The target is a metallo-hydrolase with the metallo-β-lactamase (MBL) fold, from an Anaerolineales bacterium. The site combines its N-terminal strand and neighbouring hydrophobic side chains with a charged loop and the C-terminal tail. The binder is a 126-residue nanobody. Every structure and binding outcome here is a computed prediction, and none comes from an experiment.

Target sequence: MTIHILNSFTCNAHIPRSMKSGLLSYLIETEQGLVLVDAGLSTAEYETPSLFTQIFRVITIMPFDPKEAVLNQIQKMGYKAEGLKHIILTHAHFDHISGITDFPDAKIHIYRKEYEAYMGRRKLFFDLAYNKNYVAHNPDFQLYDDIGEKWHDFDAIRLPFSPEIWLIPLAGHSRGHCGVAIKKNDGWILHCGDAAADFRKDISALVIRIALGPHEPRLRAFGEAHPEVELTSSHMYLDFYEQ

Starting nanobody: QVQLVESGGGLVQAGGSLRLSCAVSGRIFSIANTGWFRQAPGKEREFVATIRGLTGKTLYADSVKGRFTISRDTAKNMVFLQMNSLKIEDTALYYCAVDDRGIIDGVYDAEYYAYWGQGTQVTVSS

In silico complex, binder last:
Amino acid sequence: MTIHILNSFTCNAHIPRSMKSGLLSYLIETEQGLVLVDAGLSTAEYETPSLFTQIFRVITIMPFDPKEAVLNQIQKMGYKAEGLKHIILTHAHFDHISGITDFPDAKIHIYRKEYEAYMGRRKLFFDLAYNKNYVAHNPDFQLYDDIGEKWHDFDAIRLPFSPEIWLIPLAGHSRGHCGVAIKKNDGWILHCGDAAADFRKDISALVIRIALGPHEPRLRAFGEAHPEVELTSSHMYLDFYEQ
Amino acid sequence: QVQLVESGGGLVQAGGSLRLSCAVSGRIFSIANTGWFRQAPGKEREFVATIRGLTGKTLYADSVKGRFTISRDTAKNMVFLQMNSLKIEDTALYYCAVDDRGIIDGVYDAEYYAYWGQGTQVTVSS
Repeated sequence: MTIHILNSFTCNAHIPRSMKSGLLSYLIETEQGLVLVDAGLSTAEYETPSLFTQIFRVITIMPFDPKEAVLNQIQKMGYKAEGLKHIILTHAHFDHISGITDFPDAKIHIYRKEYEAYMGRRKLFFDLAYNKNYVAHNPDFQLYDDIGEKWHDFDAIRLPFSPEIWLIPLAGHSRGHCGVAIKKNDGWILHCGDAAADFRKDISALVIRIALGPHEPRLRAFGEAHPEVELTSSHMYLDFYEQ
Repeated sequence: QVQLVESGGGLVQAGGSLRLSCAVSGRIFSIANTGWFRQAPGKEREFVATIRGLTGKTLYADSVKGRFTISRDTAKNMVFLQMNSLKIEDTALYYCAVDDRGIIDGVYDAEYYAYWGQGTQVTVSS
């Protein structure tokens, strides 16, 4: 089984503004077909961005490069668009869900509480990142509930894939935000979504953790206790090589 | 186009130390894995060490754990291999390599690395 990593979104969302961050997406070959974890922006969004996306783009000085759209990347890798059968969402903010419009036949796997937050009335400031136009094509949503299962010390929901993939409720950044645990040959990836900024760096400042939610200290302690688990986050810094 | 240039090889006595450098140029993904492999005469190329771009985690072959340290300087696009307590069996041609896709499984397998340097010779004498 093969796990690919994509950078599906780039912005300057971190301080100082000269630092860029991405959006980490996973492309996973499973027995049930090709699975994507988080979808970035669609090709259509890059061409004709929504008002919110345009404001965000200006404020964060996005490169706004359509080559980062997942559809464009997987086609260059030799995959067909219709071959992507499943998309798992950590949450439904624009930068994670928009790309599902490029895959209209894919099943969309999401925690029920996040789906309800996305489809419901906006109540919180970060609900401005919800845009219901991304589901105007009426995608096939698969909704999941916490039924008392565990993954290590976390409440978790087993998804119907082999190798194992789990949703890990980590509410805070959004009302139904989840991490995703992915089985690999020699352990696990725990992809924490937007619950942390970058595990390769020091713990986020308190003001940043207001936006990310309360989980980063626990997640770091867990990672130290479980060396076979590699922790990642969506918006890690792009600091190793030139862009 | 990605290019890798190793330097810092040479002749050293057993028990000595040597530091290899790899200059990386060109555009690659920020999550790329960067590593060191070596090939002794008459042997297959073997994994030595890597830094995972995804997590920053360092991985080492069992034969070098505790003696070798991989590190990077992202401002200069450099990767280093500090080799201490060198043994005669460490004699090899050392290669820097980059996996620009950030492959999760198989990071220790040479076949998954897309870009390679020319190599730098390390010779350990008794």

Residues are numbered sequentially along each chain, without an antibody numbering scheme, and all edits are in the nanobody. At the start, its CDR1 loop lies against target I5, M236, L238 and Y241. CDR2 meets target E230, R200 and a hydrophobic patch around L24, while CDR3 reaches target I3, I5, I189, K184 and N185. Each design is made from the running best and compared with it.

## Design 1: F29→I, A32→T, R52→K

In CDR1, F29 and A32 only graze target Y241, while R52 in CDR2 forms a salt bridge with target E230. With all three replaced, predicted binding is much weaker, and the starting nanobody remains the running best. No reliable bound arrangement emerges. Lysine keeps the charge but lacks arginine's reach and broad hydrogen-bonding group, which may matter, although either CDR1 edit could also be responsible.

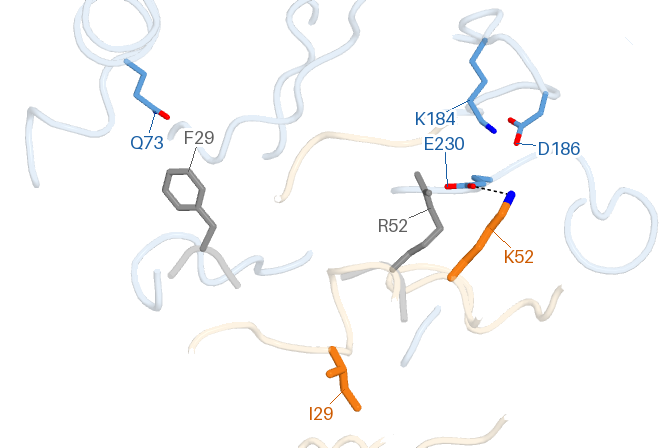
R52→K and F29→I with target Q73, K184, D186 and E230; old side chains are gray, new ones orange and target residues blue. These views use one predicted model apiece and draw its polar contacts as dashes; the description keeps to bonds found in a majority of the models.

## Design 2: G106→N

G106, in CDR3, has no lasting contact with the target. Asparagine leaves predicted binding about the same and is not kept. It only brushes target N185, apparently too lightly to matter.

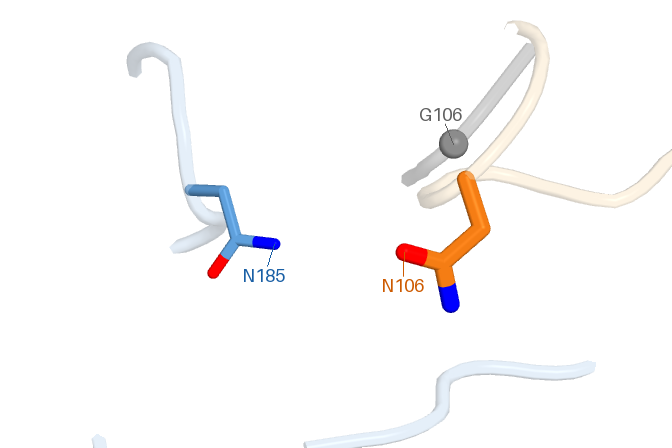
G106→N beside target N185.

## Design 3: L54→G

L54, in CDR2, nestles among target I5, L24, T232 and M236. The glycine version is expected to be a far weaker binder and is dropped. It cannot be placed on the target with confidence. Removing the side chain probably leaves this largely hydrophobic patch unfilled and also loosens the loop.

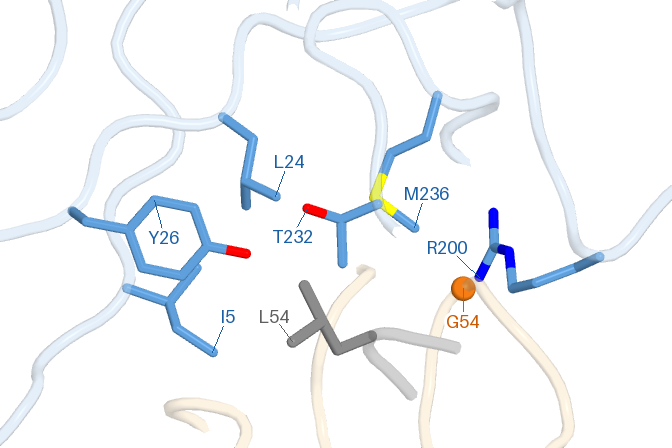
L54→G laid onto the earlier design's pose, with target I5, L24, Y26, R200, T232 and M236.

## Design 4: G53→D, G106→N

The backbone of G53, in CDR2, hydrogen-bonds to target R200, while G106 has no steady partner. Together, the edits are predicted to strengthen binding greatly, and both enter the running best.

D53 makes only glancing contact with target R200 and F240, and N106 with target N185. Nearby, binder L54 trades its contact with target T232 for a backbone hydrogen bond to R200, and the backbone of binder R101 bonds to target H4. Since G106→N alone made no difference, G53→D is the likely source of the gain, perhaps by restricting a flexible loop to a useful shape.

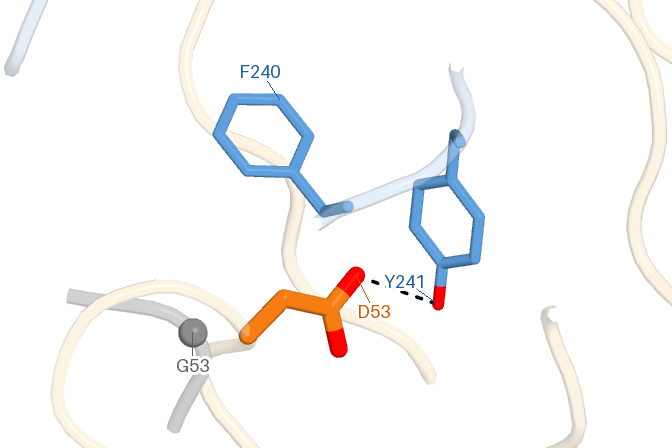
G53→D with target F240 and Y241.

## Design 5: G26→F, I103→H, D105→L

G26 in CDR1 skims target Y241, E242 and Q243. In CDR3, I103 rests on target H4, and D105 lies against target K184 and N185, hydrogen-bonding to the latter's backbone despite the like charge of target D186 nearby. The combination is expected to hurt badly and is discarded. No dependable pose is found. Leucine cannot make aspartate's side-chain hydrogen bond, but the bulk at 26 or the polar ring at 103 could matter as much.

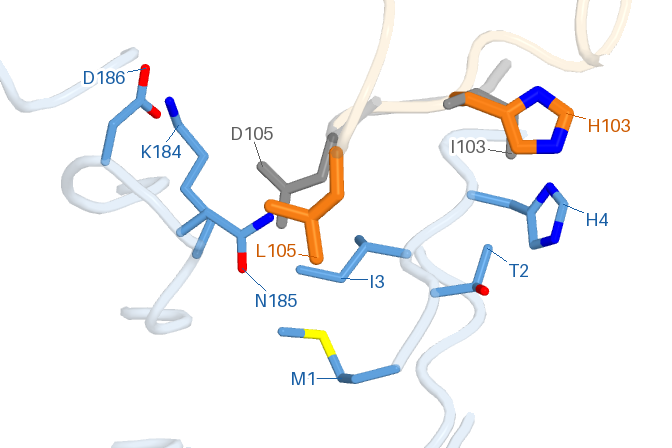
D105→L and I103→H laid onto the earlier design's pose, with target M1 to H4 and K184 to D186.

## Design 6: D53→N

Binder D53 sits at the edge of target R200 and F240. With its neutral counterpart, predicted binding is essentially unchanged, so aspartate stays. N53 still grazes R200. This suggests that the benefit at 53 comes from having a small side chain in place of glycine, with the negative charge being dispensable.

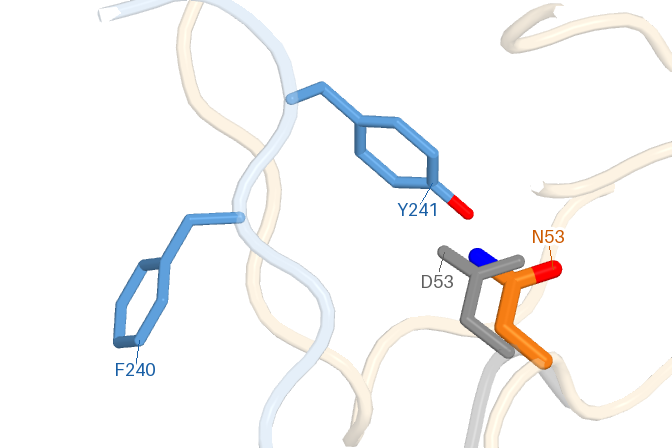
D53→N with target F240 and Y241.

## Design 7: G26→N, I28→T, D99→T

In CDR1, G26 skims the target's tail and I28 leans on target Y241. D99 in CDR3 has no regular target contact. This design is expected to be a stronger binder and becomes the running best, with all three edits.

Neither N26 nor T99 holds a contact, and T28 lightly meets target F240 and E242. Binder R101 exchanges its backbone bond to target H4 for a side-chain one and settles against H4 and L6. The gain may therefore be partly indirect, and this comparison cannot assign it to one edit.

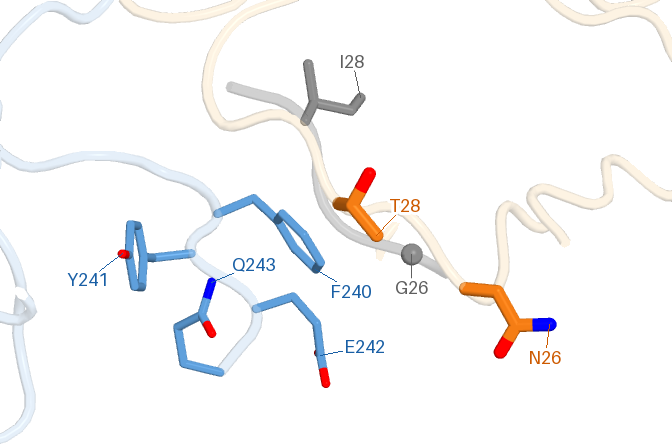
I28→T and G26→N with target F240, Y241, E242 and Q243.

## Design 8: K57→A

K57, in CDR2, lies along target E230 and forms a salt bridge with target D186, although the positive target K184 is also close. Alanine is predicted to weaken binding sharply and is not adopted.

A57 still touches E230, but the salt bridge is gone. Binder R27 also loses target F240, and framework R72 and T74 lose target D239. A long, positive side chain between two acidic groups probably helps position the whole nanobody.

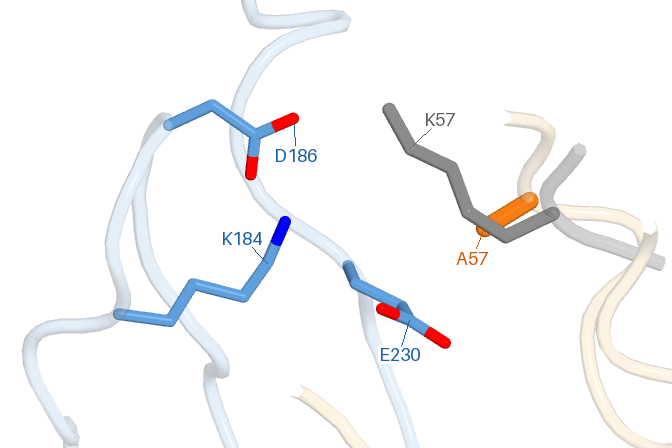
K57→A with target K184, D186 and E230.

## Design 9: I31→T

I31, in CDR1, covers target I5 and N7. With threonine, predicted binding is much weaker, so isoleucine is retained.

T31 keeps the I5 contact and hydrogen-bonds to that residue's backbone. A few contacts appear elsewhere, but binder R101 loses its bond to target H4 and its contact with L6, and binder Y112 leaves target T2. The new hydrogen bond apparently cannot repay the loss of nonpolar surface and the disturbance along the strand.

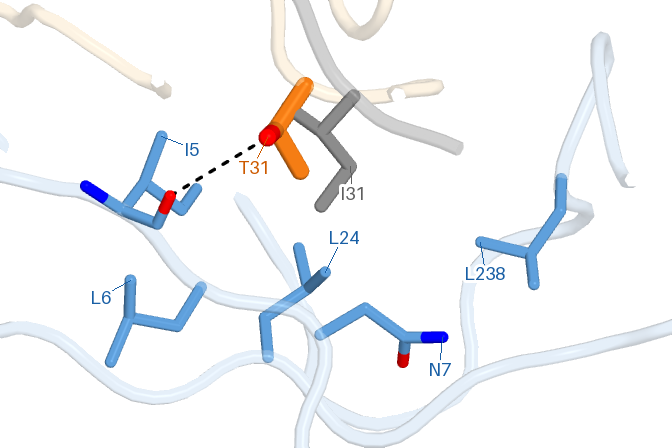
I31→T with target I5, L6, N7, L24 and L238.

## Design 10: F29→E, I104→W, Y112→N

F29 grazes target F240, and Y112 rests on target T2. I104, in CDR3, sits among target I3, I5, K184 and I189, with backbone hydrogen bonds to T2 and I3. The three edits are expected to hurt severely, and none is kept.

W104 reaches further, to target E230 and T232, but loses the T2 bond. N112 has no stable contact, E29 just reaches target Y241, and binder T55 and R72 lose their contacts with target E230 and D239 respectively. Tryptophan may crowd CDR2, though removing either aromatic residue could also be costly.

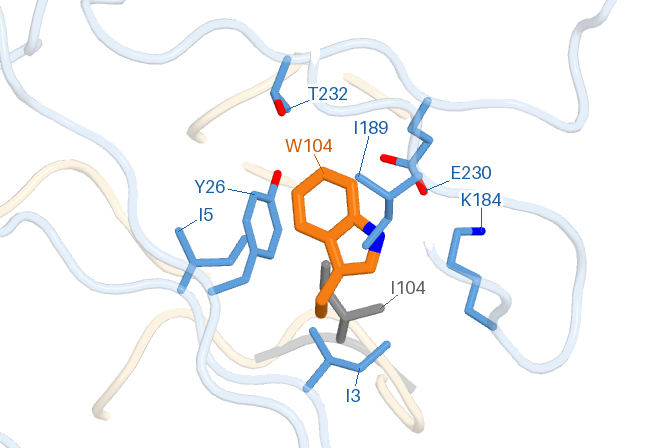
I104→W with target I3, I5, Y26, K184, I189, E230 and T232.

## Design 11: N106→G

N106, carried since design 4, now lies against target T2. Restoring glycine is predicted to strengthen binding, and this becomes the running best.

G106 hardly meets T2, but the backbone of neighbouring binder D105 gains a hydrogen bond to it, and binder T28 settles against target E242. Glycine may let CDR3 fit the strand more closely. The same choice was neutral in design 2, so its effect seems to depend on the other edits present.

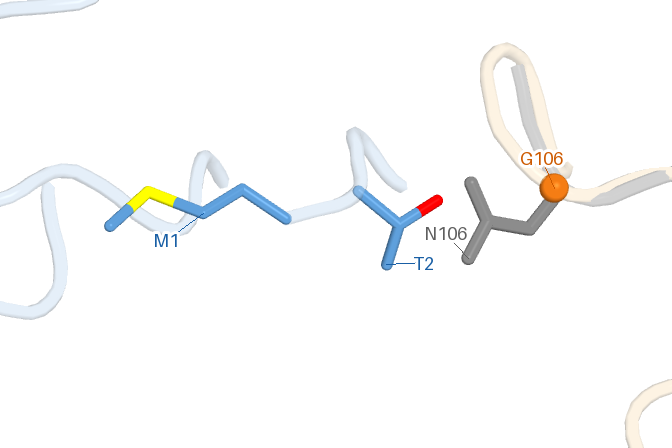
N106→G with target M1 and T2.

## Design 12: R27→Y

R27, in CDR1, lies against target F240. The tyrosine version is expected to be a much weaker binder and is set aside.

Y27 contacts target Y241 instead, as does framework N77, while binder T28 loses target E242 and binder I31 shifts from target N7 to L6. The ring appears to change how CDR1 meets the tail, and arginine's charge may better suit that acidic stretch.

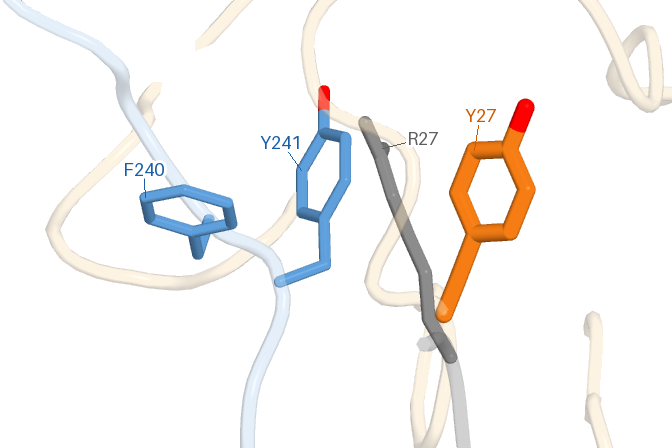
R27→Y with target F240 and Y241.

## Design 13: G102→W

G102, in CDR3, forms a backbone-to-backbone hydrogen bond with target I5. Predicted binding falls steeply with tryptophan, and glycine stays. The complex has no trustworthy pose. Two backbones pairing this closely probably leave no room for a large ring, or require a conformation that glycine adopts more easily.

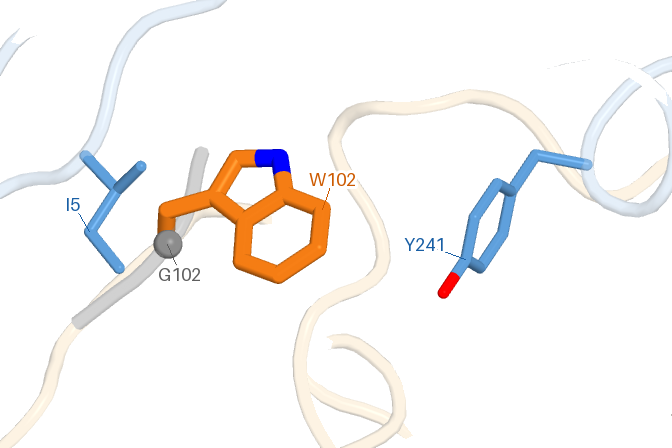
G102→W with target I5 and Y241.

## Design 14: L54→I, R101→E

L54 touches target L24, and its backbone hydrogen-bonds to target R200 and D239. R101, in CDR3, bonds to target H4 and lies across H4, L6 and M77. The pair of edits is expected to hurt, and the running best is unchanged.

I54 keeps only the R200 bond, E101 scarcely reaches H4, and binder D105 loses its bond to target T2. Isoleucine's earlier branching and glutamate's shorter reach could each explain part of the loss.

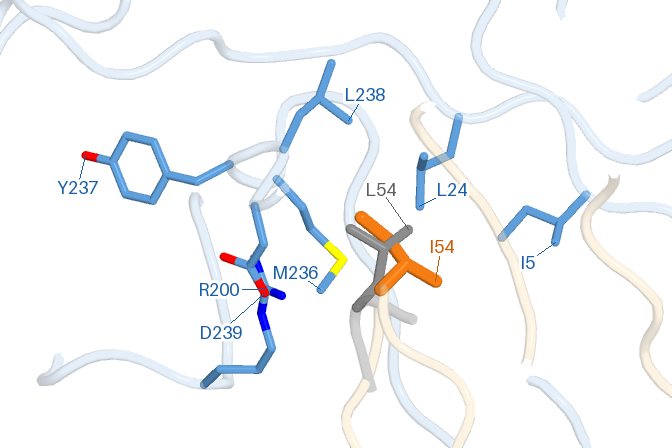
L54→I with target I5, L24, R200 and M236 to D239.

## Design 15: R27→K, R101→I

R27 rests on target F240, while R101 spans target H4, L6 and M77. Replacing both arginines is predicted to weaken binding greatly, so both remain.

K27 finds no steady partner. I101 still touches H4 but cannot hydrogen-bond through its side chain, and it misses L6 and M77. Arginine's length and flat end group plausibly matter at both positions, though their shares cannot be separated.

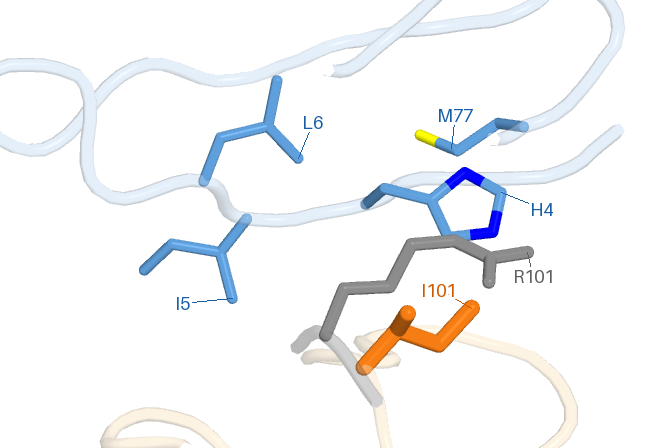
R101→I with target H4, I5, L6 and M77.

## Design 16: T28→I

Binder T28 lies against target E242. Returning to the original isoleucine is expected to hurt considerably, and threonine is kept.

I28 only brushes E242. Binder L54 gains target M236 but loses its bond to D239, and binder R101 loses target L6. A small polar residue seems to suit this acidic edge better, which suggests that I28→T contributed to the gain in design 7.

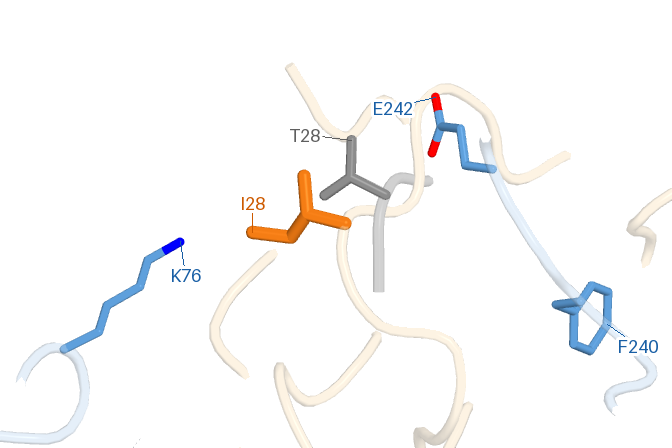
T28→I with target K76, F240 and E242.

## Design 17: T55→N

T55, in CDR2, sits against target E230 and hydrogen-bonds to it. With asparagine, predicted binding is far weaker, and the edit is rejected.

N55 makes only faint contact with E230. Despite some new contacts elsewhere, binder L54 loses its bond to target D239 and binder T28 loses target E242. Asparagine can also donate hydrogen bonds, so the position of threonine's hydroxyl probably matters more than polarity alone.

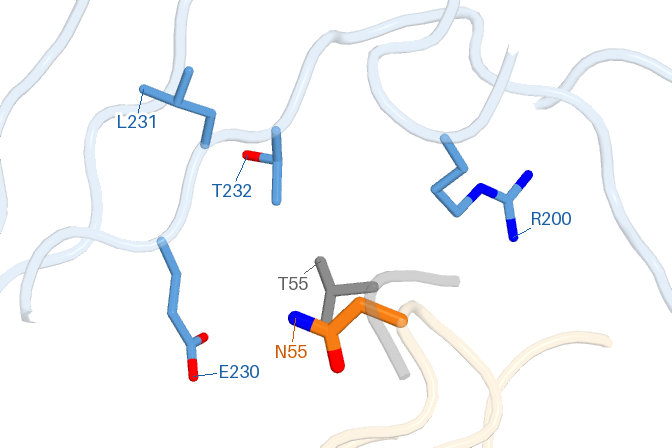
T55→N with target R200, E230, L231 and T232.

## The overall best and what the target wants

Design 11 is the overall best, carrying G26→N, I28→T, G53→D and D99→T. It is expected to be a far stronger binder than the starting nanobody, and its interface is modelled with confidence.

Final nanobody: QVQLVESGGGLVQAGGSLRLSCAVSNRTFSIANTGWFRQAPGKEREFVATIRDLTGKTLYADSVKGRFTISRDTAKNMVFLQMNSLKIEDTALYYCAVTDRGIIDGVYDAEYYAYWGQGTQVTVSS

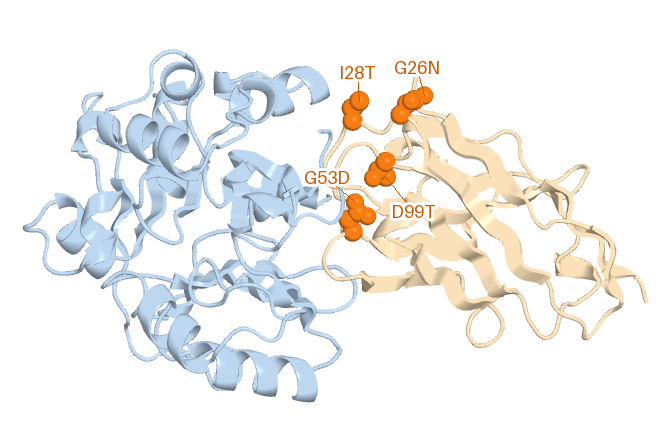
The final complex, with the target pale blue, the binder pale orange and side chains that differ from the start as orange spheres.

Along the target's N-terminal strand, the predictions favor close backbone pairing by CDR3. Binder G102 and I104 bond to target I5 and I3, with glycine preferred over tryptophan at 102 and over asparagine at 106. Nonpolar side chains at binder 31 and 54 cover target I5 and L24. R101, I103, I104 and D105 also carry this interface, although their replacements were tried only in combination.

Around target E230, the predictions favor the hydroxyl of binder T55 and a long positive side chain at 57, with R52 supplying a salt bridge. At binder 53, aspartate or asparagine serves about equally. Against the target's tail, arginine at 27 and a small polar threonine at 28 are preferred, while framework R72 pairs with target D239.

The changes to avoid are stripping the side chains from 54 or 57, adding rings at 27 or 102, and assuming that similar residues are interchangeable at 28, 31 or 55. The predicted gains come with modest edits at the margins that preserve the central contacts.